The binder covers a patch near the C-terminus of its target, a DUF5615 domain-containing protein from unclassified Bacteroidota. The patch runs from a glutamate-bearing helix across a short strand to a proline-rich tail. The binder is a nanobody (VHH) of 119 residues, numbered sequentially rather than by an antibody scheme. Nothing here is measured in a lab: structures and outcomes are all computed.

Target: MPIQLLLDEDVPVPLRHDFDSAFDVETVEYRGWKSAENGDLLRRAEAEYDVFVTLDKNLPSQQNIGTFDIGVVVLCGNDVRLPALRELMPEANEMIRSVERGTLARVFPPNEATP

Starting binder: QVQLVESGGGLVQAGGSLRLSCTASGRTSGIYLMAWFRQAPGKEREFLATVLWLSGGTYYMDSVKGRFTISRDKGKNTVYLQMDSLKPEDTAVYYCTARTVDSGTYEYWGQGTQVTVSS

Folding the sequences together gives this model.
């Protein structure tokens, strides 16, 4: 079964092409879920998706991810322009395959040395 | 805790080659990426290359692309840096580092191995 991936609305549409073609990718906008608050969004998503991808660095401080049956991957670029986000994507694809349900992983630029 | 140990450094003439190794030990199951950095005297530590642990995918800085090759052996918990066409500008201490799923940052570093390229 392909990994079922849900992209938050803050993930730029062109970035979809940088996700591994083996993933089944849908968006919050396509599902009509743009108005859902993060907790409600994750509750809806866990029933149908394996991994939720977002740019929202504040999500871990707002939600207890351990209570949800879905993996979360946060793209932690300081630059949200498309070329900079594309640099995150090889690691992001690896992390999408690795993240466990109920856990959150952060993906940083490959040259980021700061702890 | 993860411990990283680099080896394979030394003195080589310009145009020559070296292969660096870095072996990880301890709690290595969370490693998803290993990388090489270097630091020349009086300069900031410089990123060189990454290898993804599961897929083997690689990423290189433009300055070393085509000359350096990063690879890994999962069974030995070892990452390699094959350095070809070495230049005096490649003289530096080379450091191995890793990212784990828990933090996503370069939290663990080796002590480094010296590479000296003579003209």
């Amino acid at each position: 079964m392909p990994i079922q991936l849900l992209l938050d609305e803050d993930v730029p549409v062109p970035l979809r092409h940088d996700f591994d073609s083996a993933f089944d990718v849908e968006t919050v906008e396509y599902r009509g879920w743009k108005s859902a608050e993060n907790g409600d969004l994750l509750r809806r998503a866990e029933a149908e998706y394996d991994v939720f991808v977002t740019l929202d660095k504040n999500l871990p401080s707002q939600q207890n991810i351990g209570t949800f049956d879905i993996g979360v991957v946060v793209l932690c670029g300081n630059d949200v322009r498309l070329p900079a986000l594309r640099e995150l994507m090889p690691e992001a694809n690896e992390m999408i395959r690795s993240v466990e349900r109920g856990t959150l992983a952060r993906v940083f630029p490959p040259n980021e040395a700061t702890p | 805790q993860v411990q990283l140990v680099e080896s394979g450094g030394g003195l080589v003439q310009a145009g020559g080659s070296l292969r660096l190794s870095c072996t990880a030990s301890g709690r290595t199951s969370g490693i998803y990426l290993m990388a090489w950095f270097r630091q020349a005297p009086g300069k900031e530590r410089e990123f060189l290359a990454t290898v993804l642990w599961l897929s083997g995918g690689t990423y290189y800085m433009d300055s070393v692309k085509g000359r350096f090759t990063i690879s890994r052996d999962k069974g030995k918990n070892t990452v390699y840096l094959q350095m070809d066409s070495l230049k005096p500008e490649d003289t530096a201490v080379y450091y191995c580092t890793a990212r784990t799923v828990d933090s996503g940052t370069y939290e663990y570093w080796g002590q480094g191995t010296q590479v000296t390229v003579s003209s």

Every swap is in the binder, and each trial builds on the incumbent, the best design so far.

## Trial 1: R99 and V101

What R99->L with V101->I does to predicted binding is reduce it sharply, leaving no reliable pose. In CDR3, R99 forms a salt bridge with target E91 and hydrogen-bonds to the target backbone at F108, P109 and E112. Leucine can do neither, which probably matters more than enlarging V101 beside target M95.

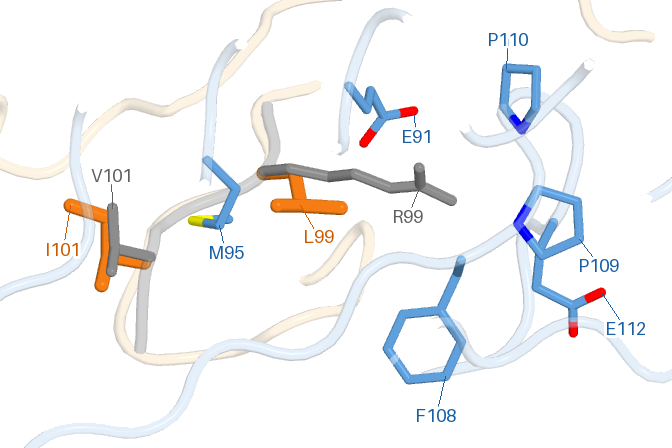
R99->L and V101->I overlaid on the earlier pose near target E91, M95 and F108, with old side chains gray, new ones orange and target residues blue. Throughout, dashed lines are the polar contacts of just the one model drawn; the description keeps to bonds found in a majority of the models.

## Trial 2: I31 and T100

With I31->L and T100->L, the binder is predicted to engage the target far less strongly than the incumbent, and its placement becomes uncertain. Neither I31 in CDR1 nor T100 in CDR3 has a steady target contact, so contacts do not explain the loss.

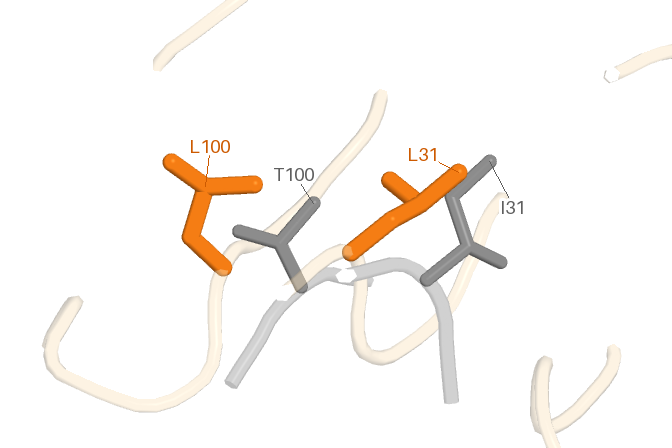
I31->L and T100->L, with no target residue close enough to draw.

## Trial 3: W53 and Y59

Assuming the binder acquires W53->F and Y59->I in CDR2, the modelled complex is more stable. W53 only grazes target E94, whereas F53 makes a backbone hydrogen bond to it. I59 keeps the tyrosine's contact with target P110 and adds P90. Smaller side chains may seat the loop better, though either swap could be responsible. This variant becomes the incumbent.

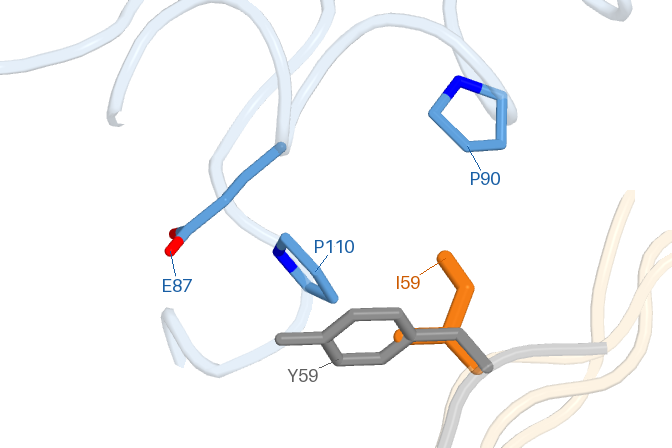
Y59->I beside target E87, P90 and P110.

## Trial 4: S55 and G104

Note: S55->D with G104->S is expected to weaken the complex greatly, and no dependable pose emerges. In CDR2, S55 hydrogen-bonds to target E94, so aspartate there would plausibly be repelled. G104 in CDR3 only brushes target R106 and F108, and its share of the loss is unknown.

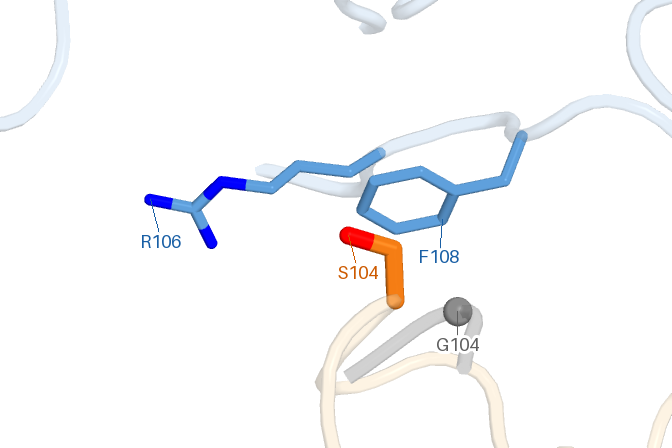
G104->S overlaid on the earlier pose near target R106 and F108.

## Trial 5: L52 and S103

Predicted binding with L52->Y and S103->N falls far short of the incumbent's, with no trustworthy placement. L52 in CDR2 nestles against target P90, E91 and E94, where a tyrosine ring may be too bulky. S103 in CDR3 lies at the fringe, near target R106 and F108.

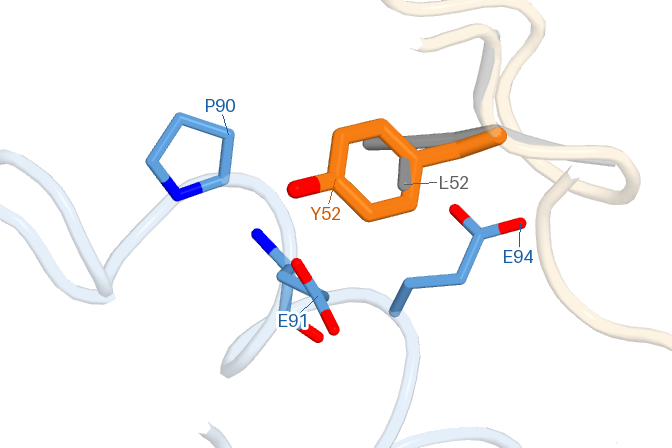
L52->Y overlaid on the earlier pose near target P90, E91 and E94.

## Trial 6: L52 and L54

The modelled interaction with L52->D and L54->F loses much of the incumbent's strength, and the pose is unresolved. Aspartate would put a negative charge beside target E91 and E94. Phenylalanine may also disturb the fit of position 54, where leucine rests against target E94 and R97 and bonds to E94 through its backbone.

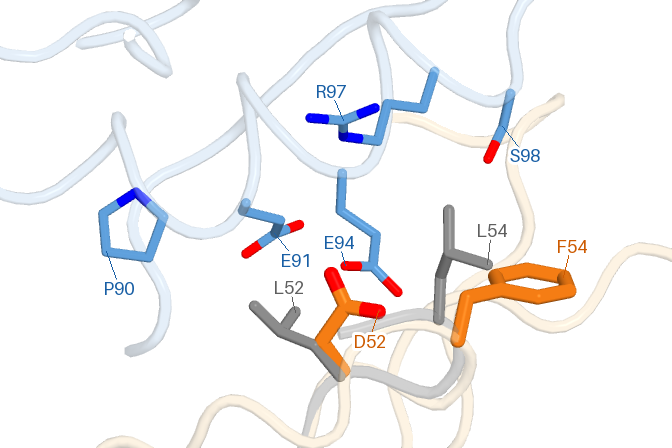
L52->D and L54->F overlaid on the earlier pose near target P90, E91, E94 and R97.

## Trial 7: I59 and T105

What I59->T with T105->A does to predicted binding is improve it. T59 loses target P90 and only skims P110, while the binder's A105 in CDR3 keeps target P115 but gives up F108. These thinner contacts do not explain the gain. Both swaps join F53 in the new incumbent.

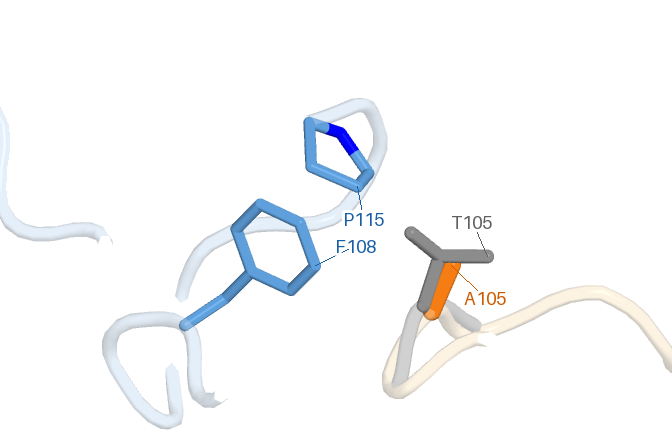
T105->A beside target F108 and P115.

## Trial 8: L33 and R99

Carrying L33->I and R99->L, the binder is expected to engage the target far more weakly, without a settled pose. L33 in CDR1 leans on target E91, the salt-bridge partner of R99. A second large loss with L99 points to the arginine's polar bonds, although neither trial changes it alone.

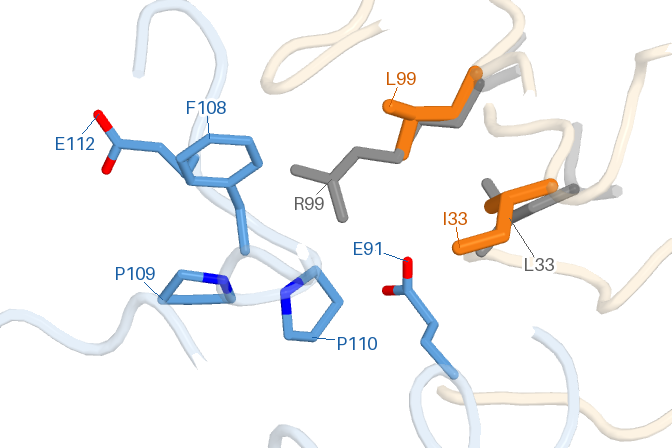
L33->I and R99->L overlaid on the earlier pose near target E91, F108, P109 and E112.

## Trial 9: Y32 and V101

Assuming the binder acquires Y32->R and V101->Y, the predicted complex is much less stable. In CDR1, R32 trades the tyrosine's hydrogen bond to target E91 for a salt bridge and bonds to the backbone of target R106, but leaves E94. Y101 still meets target M95.

Elsewhere, backbone bonds from F53 and L54 to target E94 disappear, as does R99's bond to target E112. The new salt bridge seems not to make up for this wider disturbance.

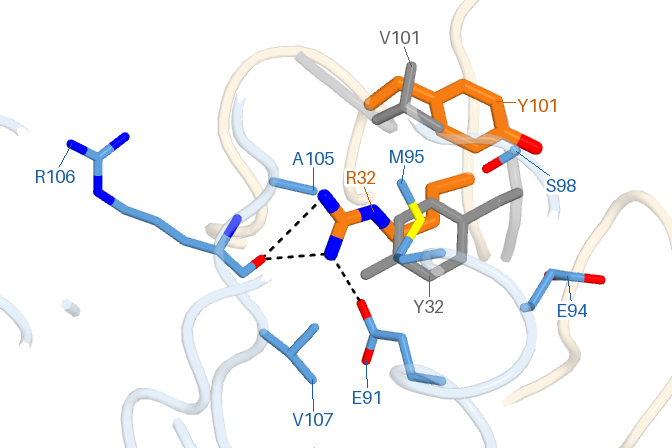
Y32->R and V101->Y near target E91, E94, M95 and R106.

## Trial 10: G57 and T100

Note: G57->S with T100->L is expected to weaken the complex substantially. S57 in CDR2 gains a faint contact with target P90, and L100 loses the threonine's faint one with M95. T59 settles against target P110, but F53 loses its backbone bond to E94. Both variants with L100 fare badly, perhaps through a change in loop shape.

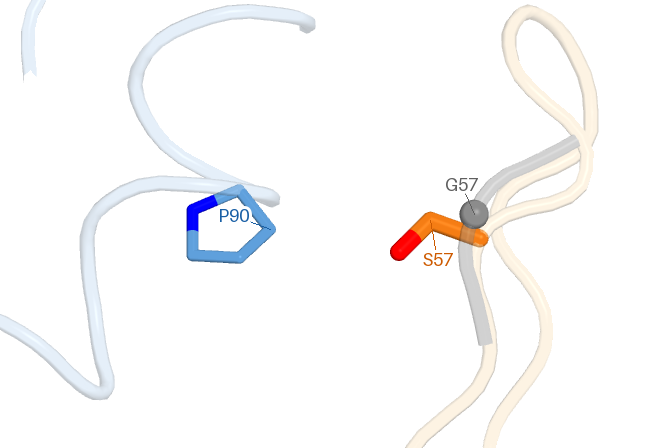
G57->S beside target P90.

## Trial 11: L54 and G104

Predicted binding with L54->V and G104->F roughly parallels the incumbent's. Where glycine makes only glancing contact, F104 lies across target M95, A105, R106 and F108. Meanwhile, V54 retains just a light touch on target E94, and the hydrogen bonds from positions 53 to 55 vanish. A gain on the strand may offset a loss on the helix. The incumbent stays.

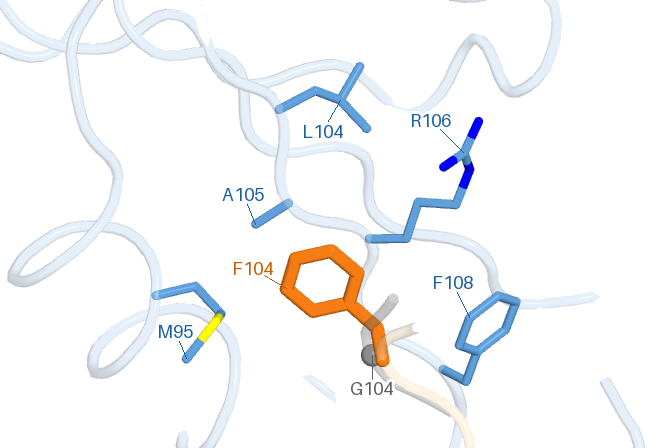
G104->F against target M95, A105, R106 and F108.

## Trial 12: L52 and V101

The computed interaction with L52->N and V101->W loses considerable strength, and the binder finds no clear placement. Asparagine lacks the nonpolar surface that leucine presents to target P90 and the glutamate stems. Tryptophan may crowd target M95, where valine fits.

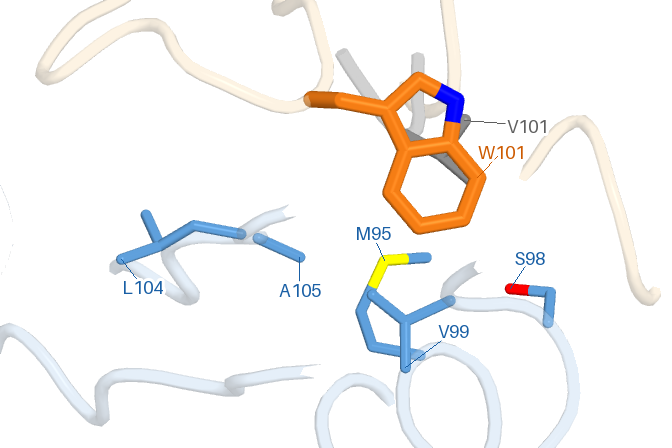
V101->W near target M95, S98 and L104.

## Trial 13: T50 and L54

What T50->V with L54->G does to predicted binding is cut it sharply. V50 in CDR2 grazes target P110 just as threonine does. G54 keeps the backbone bond to target E94 but has no side chain to lay against E94 and R97, and F53's bond is lost. A looser CDR2 is a plausible cause.

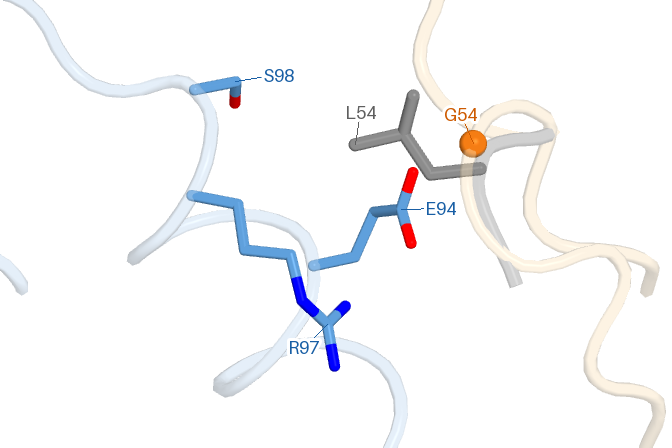
L54->G beside target E94, R97 and S98.

## Trial 14: T59 and A105

With T59->Y and A105->S, the modelled binder engages the target far less strongly. The restored tyrosine rests on target P110, S105 keeps alanine's contact with target P115, and the binder's Y106 gains target A113. These contacts do not account for the drop, though it echoes the earlier gains on moving away from Y59 and from a hydroxyl at 105.

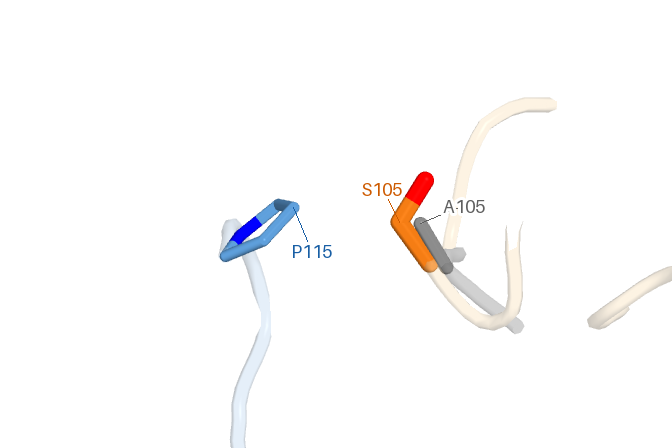
A105->S beside target P115.

## Trial 15: Y32 and F53

Assuming the binder acquires Y32->A and F53->Y, the complex is expected to be far less stable. A32 still touches target M95 but loses the hydrogen bond to E91 and the ring's contact with E91 and E94. Y53 lacks F53's backbone bond to target E94. Both swaps thin the grip on the helix, which probably explains the loss.

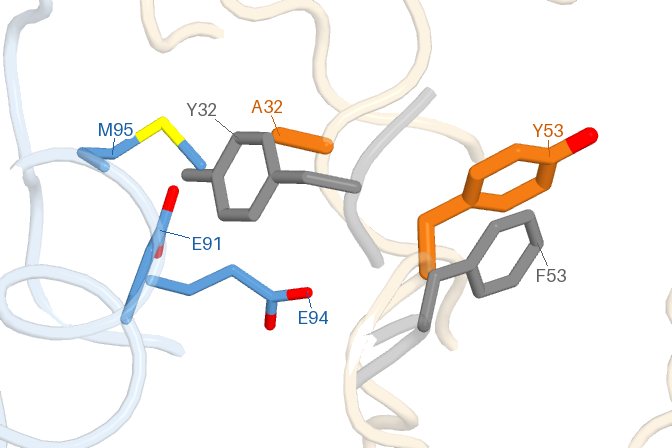
Y32->A and F53->Y near target E91, E94 and M95.

## Trial 16: L52 and G104

Note: L52->V with G104->L is expected to weaken the complex severely, leaving its pose uncertain. Valine is nonpolar but may be too short to fill leucine's place against target P90, E91 and E94. The tolerance of F104 in trial 11 makes position 52 the likelier cause, without clearing L104.

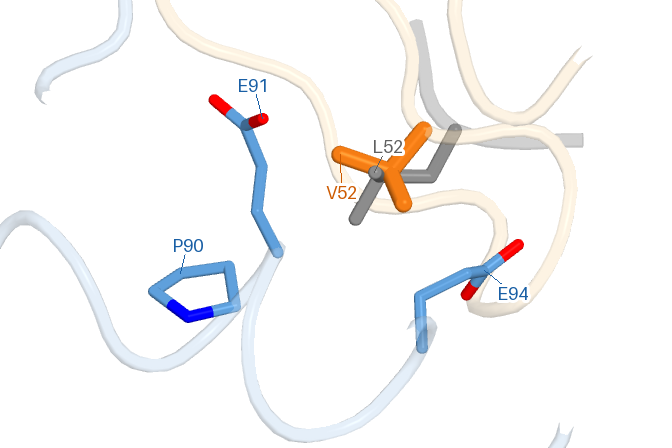
L52->V overlaid on the earlier pose near target P90, E91 and E94.

## Trial 17: V101 and S103

Predicted binding with V101->A and S103->I underperforms the incumbent's by a wide margin. A101 still meets target M95, and I103 remains as peripheral as serine. However, the binder's A105 shifts from target P115 to F108, and its Y106 no longer lies against target P110, suggesting that CDR3 sits less well on the tail.

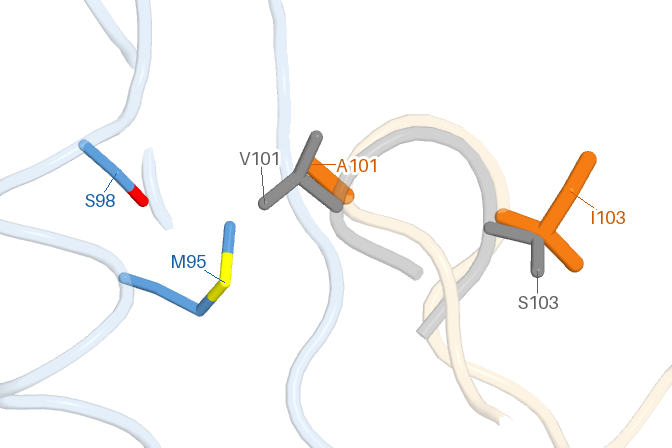
V101->A and S103->I near target M95 and S98.

The best design overall comes from trial 7 and differs from the start by W53->F, Y59->T and T105->A. It is predicted to bind far better than the start, with a confidently modelled interface.

Final binder: QVQLVESGGGLVQAGGSLRLSCTASGRTSGIYLMAWFRQAPGKEREFLATVLFLSGGTTYMDSVKGRFTISRDKGKNTVYLQMDSLKPEDTAVYYCTARTVDSGAYEYWGQGTQVTVSS

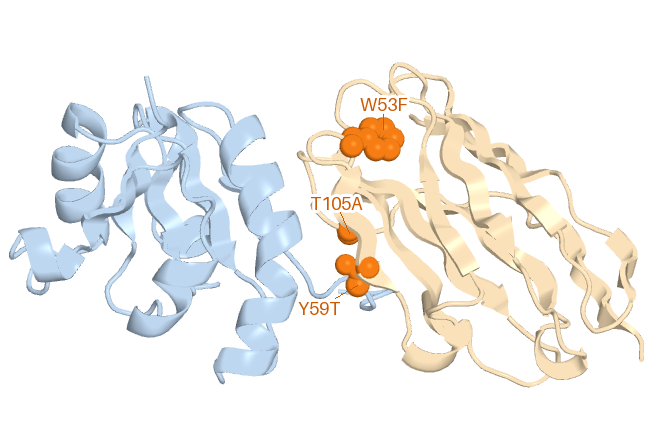
The final complex, with the target pale blue, the binder pale orange and side chains that differ from the start as orange spheres.

On the target's helix, the predictions favor tyrosine at binder position 32 and leucines at 33 and 52 around E91, with valine at 101 against M95. Target E94 takes hydrogen bonds from the binder's F53, L54 and S55. Arginine at 99 links target E91 to the tail's backbone, while the binder's Y106 and framework F37 and F47 cover the tail from P110 to A113. Threonine at 59 and alanine at 105 suit the edges, and phenylalanine at 104 may offer a further hold on the strand.

The predictions disfavor acidic side chains near the target's glutamates, leucine at binder positions 99 or 100, glycine at 54, and every replacement tried at 32, 52 and 101. Because all swaps come in pairs, each single-position preference remains an inference.